An antibody Fv against a possible transcriptional regulator from Actinomycetes

A phenylalanine stood out from one helix of our target, with small alanines and serines nearby and an arginine and a glutamate about a turn further on. This largely helical site belonged to a possible transcriptional regulator from Actinomycetes, and our sequence may be just one domain of it. Every structure and outcome here was predicted by computer, and none was tested by experiment.

The target sequence: MGGPSGVSERAFTRRFLREVGVSPAAWRLRARLLAAIPMLRSQPVTRVASTLGYASPAAFSFAFSREFGMAPSAAGRREDTHR

The starting antibody Fv: VH: QVQLVQSGAEVKKPGSSVKVSCKASGGTFSSDIISWVRQAPGQGLEWMGWIMAGSGTTNYAQKFQGRVIITADESSNTAYMELNSLKSEDTAVYYCAKEPPPRRIFGFNDQLGGFAIWGQGTMVTVSS VL: DIVLTQTPLSLPVSLGDQASISCRSSQSLLDARGDTNLHWYLQKPGQSPKLLIYKVSNRFSGVPDRFSGSGSGTDFTLKISRVEAEDLGVYFCSQLSDEGTYTFGAGTKLELK

Predicted structure:
């Protein structure tokens, strides 16, 4: 997500954080990881990690768990939307 | 208020194994990622691996792959690190450590980062 | 693995001096979230390490404002504006990679002249 001409990426990020409370990169990472949830219902973790461009299933699992507080395998089996 | 309390010092012979425990309190263990870090006398810190306590998923440093086993028991809020085929070079203080719990900001986890919570350390001495 | 190189390995000081410790990484530490997971710890003899600075420049709770961190990419610095006796010990930098692996620098011993 780019800022206006003449504004550095770092200055834009600081302004975004101040106004939204989450960095643009954190928003993009969350969006990528949210996309994993429906995929996990029908595909193994290894395939989902590969499809989303993670270097390994462990790297994907680490990112997912830090973002959502649960393992990808648990998220794929859950039918309850209650967190 | 979050605490990690480790098992006591051990003296081992080469070729044997050691299993160190790390009991967590004051938080939600199933959400914890517990790391193990060791320090040989007079040396620096060396990360060995972590476990996601709720799922049992592990990640090991390449140096320890094949010799270290990290496990967790949710019923006792305890993580364990087992190191096999001990050598004199494995003489060290072994620590468990974790990051602070994340803050939630508009439904996001905001990780502060860094090992803010450390166990007291467990001295493991390997001597013939 | 990402290698962290600390300099100097030993830093003799007088109380009241400014101290500066460098940590350089073998590759950029900017992660997928846009964070730089470079952290600083102090370890006093016989104690567990204590977190001082997280994500380059953020002081952890209870850390005095005489400690400051800076840097970006591969080059990072910890500064102590006025060294006190309680600041003596070994300082470590650490990093967390996107693959969920940690490494530490070798440490810098801050000690009296």
């Amino acid at each position: 997500m780019g800022g206006p001409s003449g504004v550095s990426e770092r200055a834009f990020t600081r302004r975004f954080l101040r106004e939204v409370g989450v960095s643009p990169a954190a928003w993009r990472l969350r969006a990528r990881l949210l996309a994993a949830i429906p995929m996990l219902r029908s595909q193994p973790v290894t395939r989902v990690a590969s499809t989303l461009g993670y270097a390994s299933p462990a790297a994907f699992s680490f990112a997912f768990s830090r973002e959502f507080g649960m393992a990808p395998s648990a998220a794929g089996r859950r039918e309850d939307t209650h967190r | 208020q979050v605490q990690l309390v480790q098992s006591g010092a051990e003296v081992k012979k080469p070729g044997s194994s050691v299993k160190v425990s790390c009991k967590a309190s004051g938080g939600t263990f199933s959400s914890d990622i517990i790391s193990w870090v060791r320090q040989a006398p007079g040396q620096g810190l060396e990360w060995m691996g972590w476990i996601m306590a709720g799922s049992g998923t592990t990640n090991y440093a390449q140096k320890f792959q094949g010799r270290v086993i990290i496990t967790a028991d949710e019923s006792s809020n305890t993580a364990y690190m087992e190191l096999n085929s001990l050598k004199s070079e494995d003489t060290a203080v072994y620590y468990c450590a974790k990051e602070p719990p994340p803050r939630r900001i508009f439904g996001f986890n905001d990780q502060l980062g860094g090992f803010a919570i450390w166990g007291q350390g467990t001295m493991v001495t390997v001597s013939s | 693995d990402i290698v962290l190189t600390q300099t100097p390995l030993s830093l003799p000081v007088s109380l009241g001096d400014q101290a500066s410790i460098s940590c350089r990484s073998s590759q950029s530490l900017l992660d997928a979230r846009g964070d730089t997971n470079l952290h600083w710890y102090l370890q006093k003899p016989g104690q567990s390490p204590k977190l001082l600075i997280y994500k380059v420049s953020n002081r952890f709770s209870g850390v005095p404002d005489r400690f400051s961190g800076s840097g970006s990419g591969t080059d990072f610095t910890l500064k102590i504006s006025r060294v006190e006796a309680e600041d003596l010990g070994v300082y470590f930098c650490s990093q967390l990679s996107d693959e969920g692996t940690y490494t530490f620098g070798a440490g810098t011993k801050l000690e009296l002249k």

Numbering runs sequentially along each chain, without a standard antibody scheme. I'll label binder residues heavy-chain or light-chain; all others belong to the target.

That phenylalanine, F62, began among heavy-chain I33, heavy-chain W50 and light-chain L96. Target R66 formed a salt bridge with heavy-chain E99, and target E67 with light-chain R33. Each mutant was built on the best design so far, the incumbent, and compared with it.

1. For the mutant with heavy-chain F108Y and light-chain S97M, the interface was predicted to bind worse. The original phenylalanine, in CDR-H3, had rested against target V22, W27 and R30, while the CDR-L3 serine only grazed F62. Both replacements were larger, so crowding was conceivable, but the mutant could not be placed reliably enough to tell. The starting design stayed.

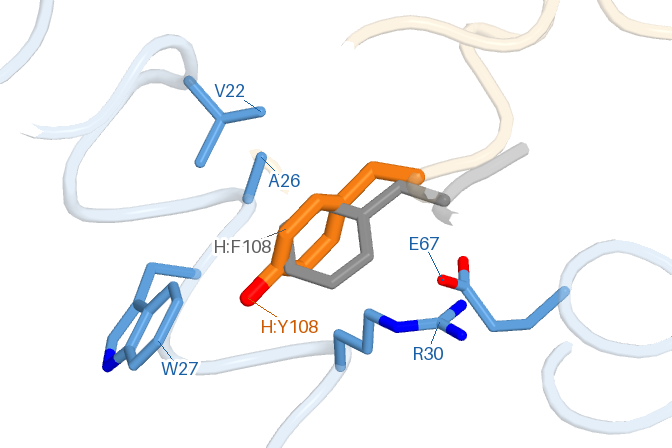
Heavy-chain F108Y near target V22, W27 and R30, with the old side chain gray, the new one orange and target residues blue. Dashes in these pictures mark polar contacts in a single prediction; the text follows the consensus of the predictions, so the two can differ.

2. Carrying heavy-chain G54D, S55G and N109Y, the binder was expected to attach more firmly. In CDR-H2, where glycine had made no lasting contact, the aspartate lay against target A71, hydrogen-bonded to S73 and formed a salt bridge with R77. The new glycine next door just brushed S73. In CDR-H3, tyrosine gave up the asparagine's hydrogen bonds to the backbone of R66 and E67, spreading its ring over E67, F68 and G69. Either the charge pairing or the broader packing might have helped. This mutant became the incumbent.

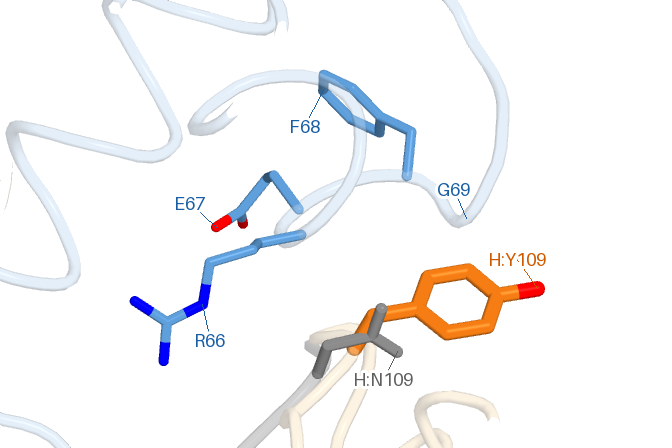
Heavy-chain N109Y beside target R66, E67, F68 and G69.

3. For this binder, heavy-chain S31D, T57S and G107Y together hindered predicted binding. The CDR-H1 serine had skimmed target G69, the CDR-H2 threonine had leaned on A58, and the CDR-H3 glycine had made a backbone hydrogen bond to R30. A tyrosine may have been hard to fit there, but with no trustworthy arrangement of the complex, the cause remained open. We kept the incumbent.

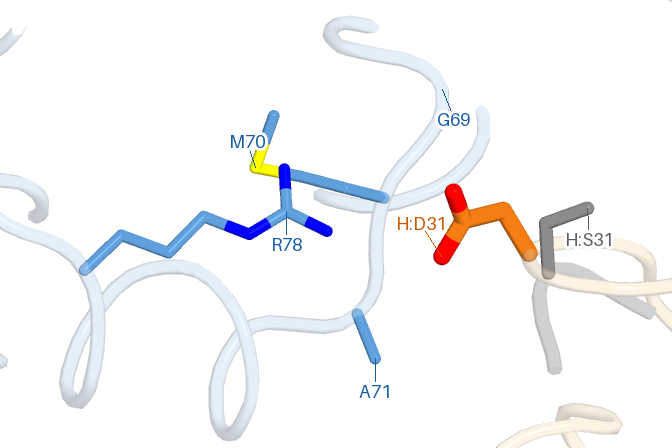
Heavy-chain S31D near target G69, M70 and A71.

4. The mutant with heavy-chain T57I and light-chain S97T showed improved binding in the prediction. Threonine in CDR-H2 had reached only target A58, whereas isoleucine covered P57, A58 and S61. Exchanging a hydroxyl for more hydrocarbon plausibly suited this patch of small, mostly nonpolar side chains. The new light-chain threonine came just within reach of F62 and may also have contributed. Both swaps were carried forward.

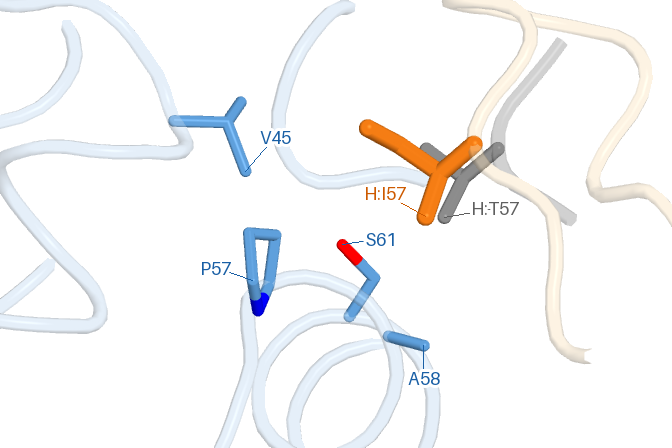
Heavy-chain T57I with target P57, A58 and S61.

5. With heavy-chain D54G, I57T and Q111Y, the modelled interface bound worse, and the binder shifted on the target. Glycine lost the aspartate's links to A71, S73 and R77, and threonine left the patch around A58. The CDR-H3 tyrosine kept the glutamine's contact with R66 and added a hydrogen bond to its backbone, while heavy-chain E99 regained its starting salt bridge to R66. Those gains apparently could not offset the CDR-H2 losses, and the incumbent held.

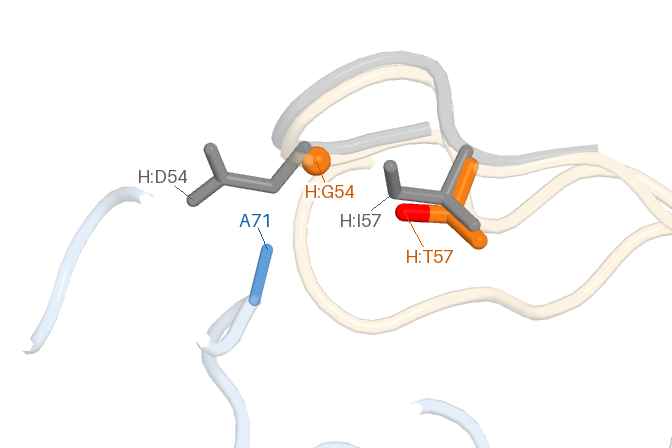
Heavy-chain I57T and D54G near target A71, with the old binder laid onto the new pose.

6. Carrying heavy-chain G55N and light-chain N37Y, the binder was predicted to attach less firmly. The tyrosine, in CDR-L1, settled against target R66, which its predecessor had hardly reached. The new CDR-H2 asparagine only skirted P72 and S73, and neighbouring heavy-chain D54 lost its backbone hydrogen bond to S73 and its salt bridge to R77. Perhaps glycine's flexibility had helped position that aspartate. Neither swap was kept.

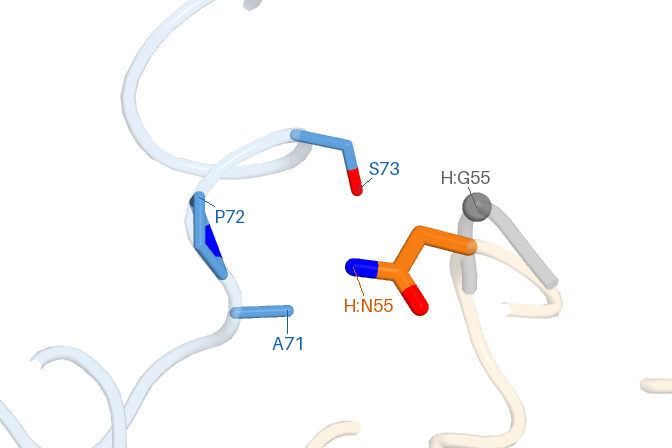
Heavy-chain G55N beside target A71, P72 and S73.

7. For this binder, heavy-chain D54G with Y109M was computed to be roughly binding-neutral. Methionine preserved the tyrosine's packing against target E67 and F68, though not G69. Glycine again surrendered the hydrogen bonds to S73 and the salt bridge to R77. The contacts did not explain why that cost so little: either methionine compensated, or the aspartate mattered less than its bonds suggested. The incumbent remained.

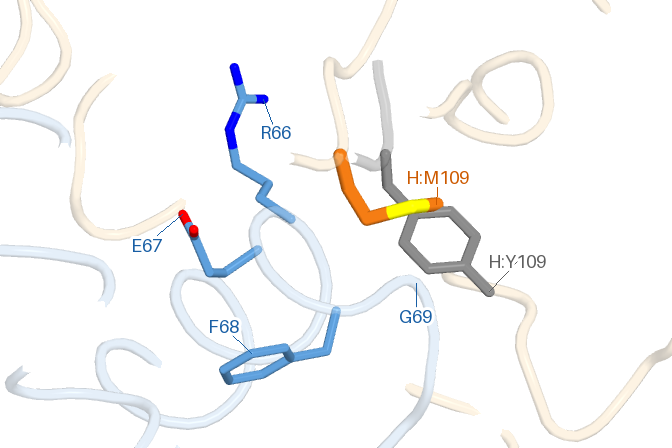
Heavy-chain Y109M against target E67, F68 and G69.

8. The mutant combining heavy-chain Y109P with light-chain A32R and R33N showed reduced predicted binding. Proline retained only target E67 from the tyrosine's footprint. In CDR-L1, the arginine replacing alanine found no partner beyond a light touch on A25. The asparagine lost the original arginine's packing against L29 and its salt bridge to E67, although it also removed a positive charge from beside R66. Moving the arginine one position evidently did not preserve its role, and we set this mutant aside.

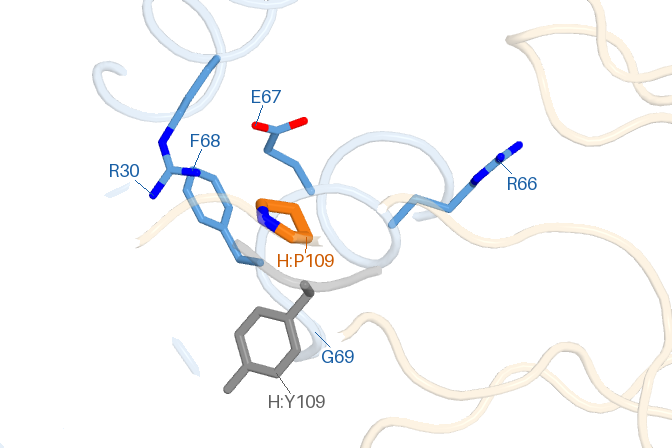
Heavy-chain Y109P near target E67, F68 and G69.

9. For the heavy-chain I33S and F108Y mutant, the interface was expected to bind worse. Serine, short and polar, lost the contact that isoleucine had made from CDR-H1 to target F62. The tyrosine lay against V22 and E67, where phenylalanine had been resting on R30. Removing a hydrophobic neighbour of F62 was a reasonable suspect, but this tyrosine had also appeared in the first mutant, so I could not separate the effects. The incumbent stood.

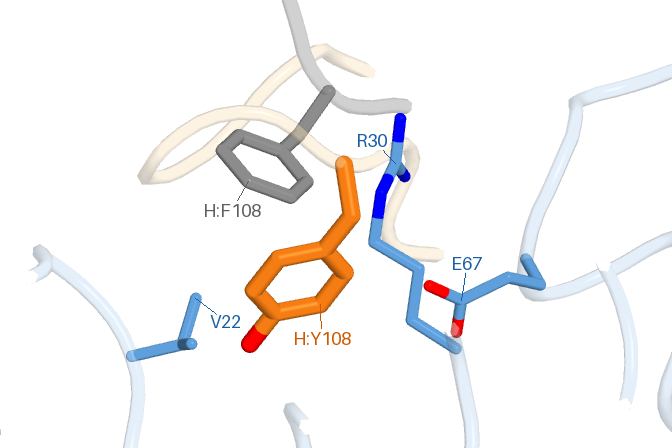
Heavy-chain F108Y among target V22, R30 and E67.

10. Carrying heavy-chain N59G and light-chain E99A, the binder was predicted to attach far less firmly. The CDR-H2 asparagine had packed against target A58, and the CDR-L3 glutamate against A59. Their smaller replacements made only glancing contact, and heavy-chain I57 also slipped off P57 and A58. Alanines offer little reach of their own, so the binder probably had to supply it, even through polar side chains. Both swaps were dropped.

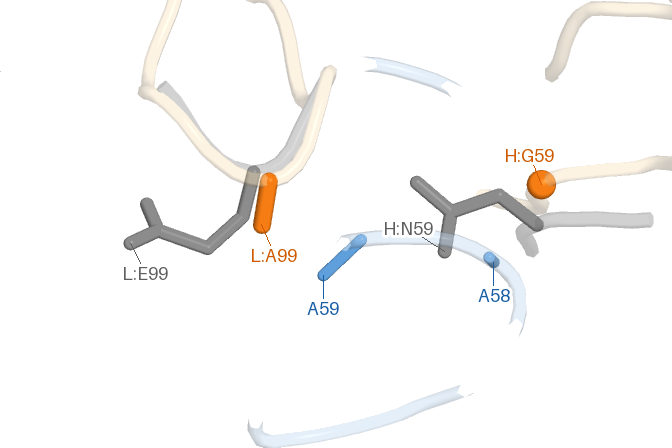
Light-chain E99A and heavy-chain N59G facing target A58 and A59.

11. Heavy-chain I57L with G107Q hindered binding in the prediction. Leucine, the same size as isoleucine but branched differently, kept target A58 and lost P57 and S61, suggesting that shape mattered on this patch. The glutamine made a backbone hydrogen bond to R30, something glycine had managed in earlier structures without a side chain. Nearby, heavy-chain Y109 lost G69. The incumbent was unchanged.

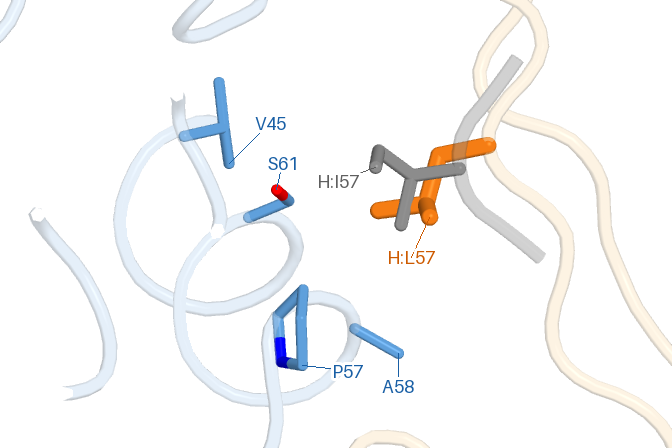
Heavy-chain I57L with target P57, A58 and S61.

12. The mutant with heavy-chain F108W and light-chain G100V showed reduced computed binding. Locally, both larger side chains gained: tryptophan added target V22 and W27 to the phenylalanine's R30, and valine, in CDR-L3, pressed against A59 and F62, where glycine had scarcely made contact. Elsewhere, however, heavy-chain D54 lost its backbone hydrogen bond to S73, heavy-chain I57 lost P57, and heavy-chain Y109 lost G69. The added bulk may have unsettled the wider fit, and we kept neither swap.

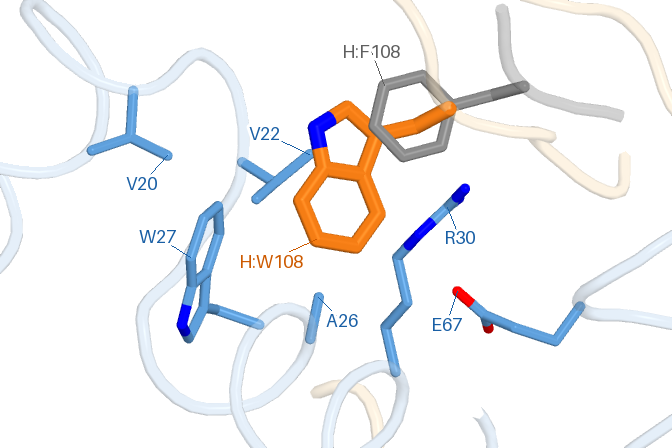
Heavy-chain F108W against target V22, W27 and R30.

13. With heavy-chain Q111F and light-chain Y102F, the interface was predicted to bind better. The CDR-H3 phenylalanine extended the glutamine's contact with target R66 to S65, and an aromatic face is a good partner for arginine. Heavy-chain E99 recovered its salt bridge to R66, and light-chain K55 no longer crowded that like charge, although both changes had also occurred in the fifth mutant. The light-chain swap, in CDR-L3, merely gave up a faint contact with F62. This pair entered the incumbent.

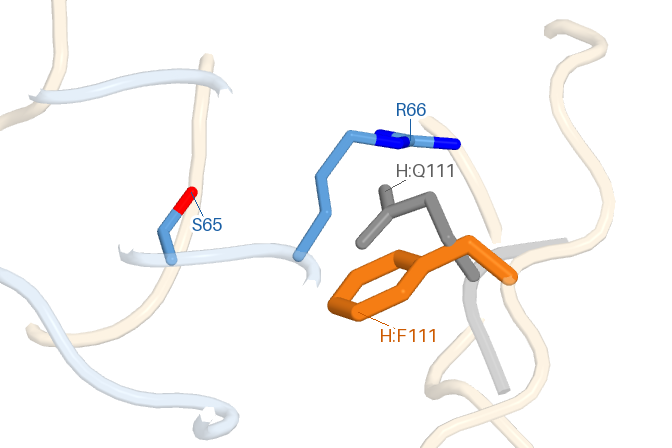
Heavy-chain Q111F beside target S65 and R66.

14. Carrying heavy-chain I33L and G113P, the binder was expected to attach less firmly. Leucine still met target F62, as isoleucine had, and proline leaned on R66, which glycine had only approached. The contacts alone gave no explanation. Proline may have constrained the CDR-H3 backbone, or leucine may have fitted the ring less well. The incumbent stayed.

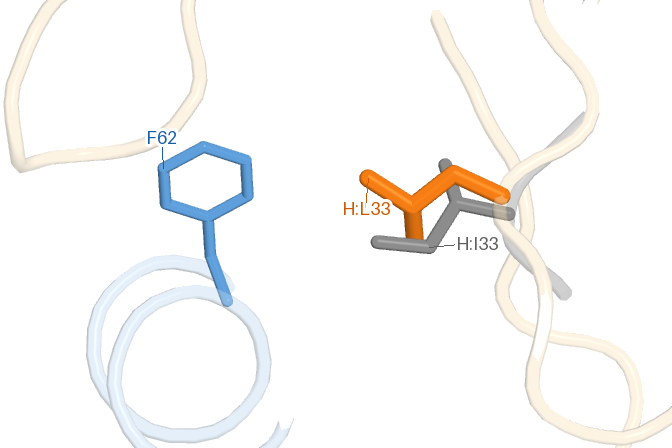
Heavy-chain I33L at target F62, with the old binder laid onto the new pose.

15. For this binder, heavy-chain F106W with light-chain A32T helped predicted binding. Threonine turned the alanine's marginal CDR-L1 contacts into real packing against target A25 and L29, plausibly filling a small gap that the earlier arginine had not. The CDR-H3 tryptophan lost the phenylalanine's contact with target F16 and found no stable replacement, so any benefit from it was unexplained. Both swaps were carried forward.

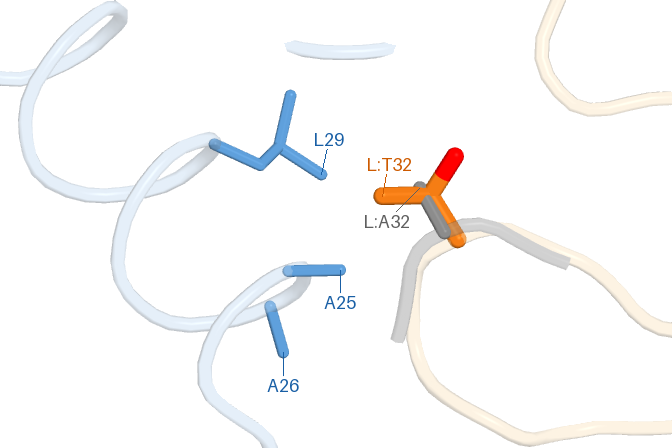
Light-chain A32T with target A25, A26 and L29.

16. The heavy-chain D54G and F111Q mutant showed greatly reduced binding in the prediction. Glycine lost the bonds to target S73 and R77, while glutamine kept R66 but lost S65. The effects spread: light-chain K55 again sat near R66, heavy-chain I57 left S61, and light-chain T32 left A25 and L29. Since the aspartate had been removed at little net cost in the seventh mutant, the ring's removal, or the combination, probably mattered here. We retained the incumbent.

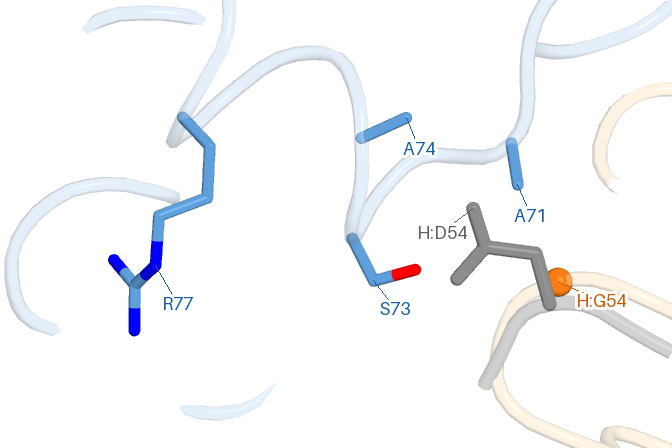
Heavy-chain D54G near target A71, S73 and R77.

17. For the mutant with heavy-chain I33G and D54Y and light-chain R33N, the modelled interface bound far worse, and the binder adopted a different position. Glycine lost target F62, and tyrosine made none of the aspartate's bonds to S73 and R77. Asparagine gave up the arginine's packing against L29, its hydrogen bond to the A63 backbone and its salt bridge to E67. Losing such widely separated supports together probably let the binder move. None of these swaps was kept.

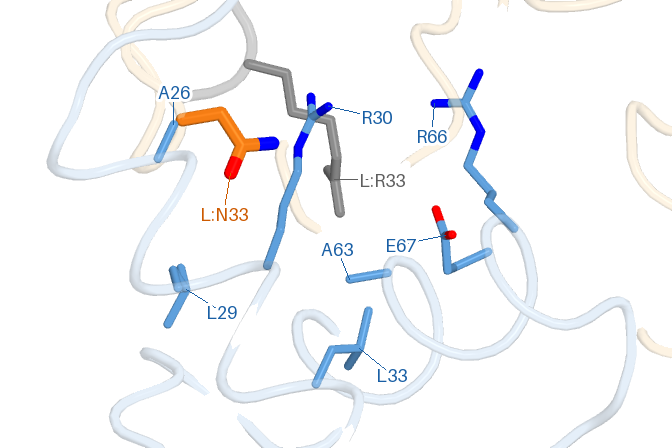
Light-chain R33N near target L29, A63 and E67.

The best design overall was therefore the fifteenth mutant, predicted to bind far better than the start, with a confidently modelled interface. It carried heavy-chain G54D, S55G, T57I, F106W, N109Y and Q111F, and light-chain A32T, S97T and Y102F.

Its sequence: VH: QVQLVQSGAEVKKPGSSVKVSCKASGGTFSSDIISWVRQAPGQGLEWMGWIMADGGITNYAQKFQGRVIITADESSNTAYMELNSLKSEDTAVYYCAKEPPPRRIWGFYDFLGGFAIWGQGTMVTVSS VL: DIVLTQTPLSLPVSLGDQASISCRSSQSLLDTRGDTNLHWYLQKPGQSPKLLIYKVSNRFSGVPDRFSGSGSGTDFTLKISRVEAEDLGVYFCSQLTDEGTFTFGAGTKLELK

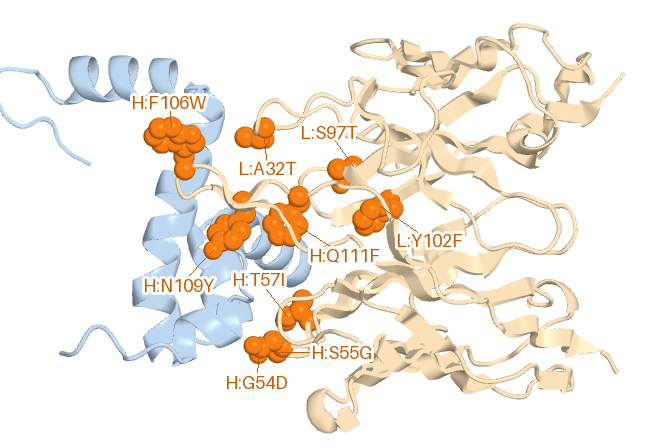
The whole final complex, with the target pale blue, the binder pale orange and side chains that differ from the start as orange spheres.

So what did this target want? Swaps always came in groups, so these preferences were inferences. The predictions favored a hydrophobic surround for F62, from heavy-chain I33, heavy-chain W50 and light-chain L96. They favored isoleucine at heavy-chain 57 over P57, A58 and S61, with heavy-chain N59 and light-chain E99 long enough to reach the alanines, and a compact threonine at light-chain 32 against A25 and L29.

Around the charged residues, they favored phenylalanine at heavy-chain 111 and glutamate at heavy-chain 99 for R66, and arginine at light-chain 33 for E67. Heavy-chain 109 suited a sizeable side chain against F68, tyrosine or possibly methionine. Heavy-chain D54, followed by glycine, complemented S73 and R77, though it was not always indispensable.

The predictions argued against shrinking the side chains facing F62, A58 and A59, replacing light-chain R33 with asparagine, exchanging either heavy-chain isoleucine discussed here for leucine, or enlarging heavy-chain G107 and F108. Extra contact at one position was no guarantee of better predicted binding, particularly when contacts elsewhere gave way.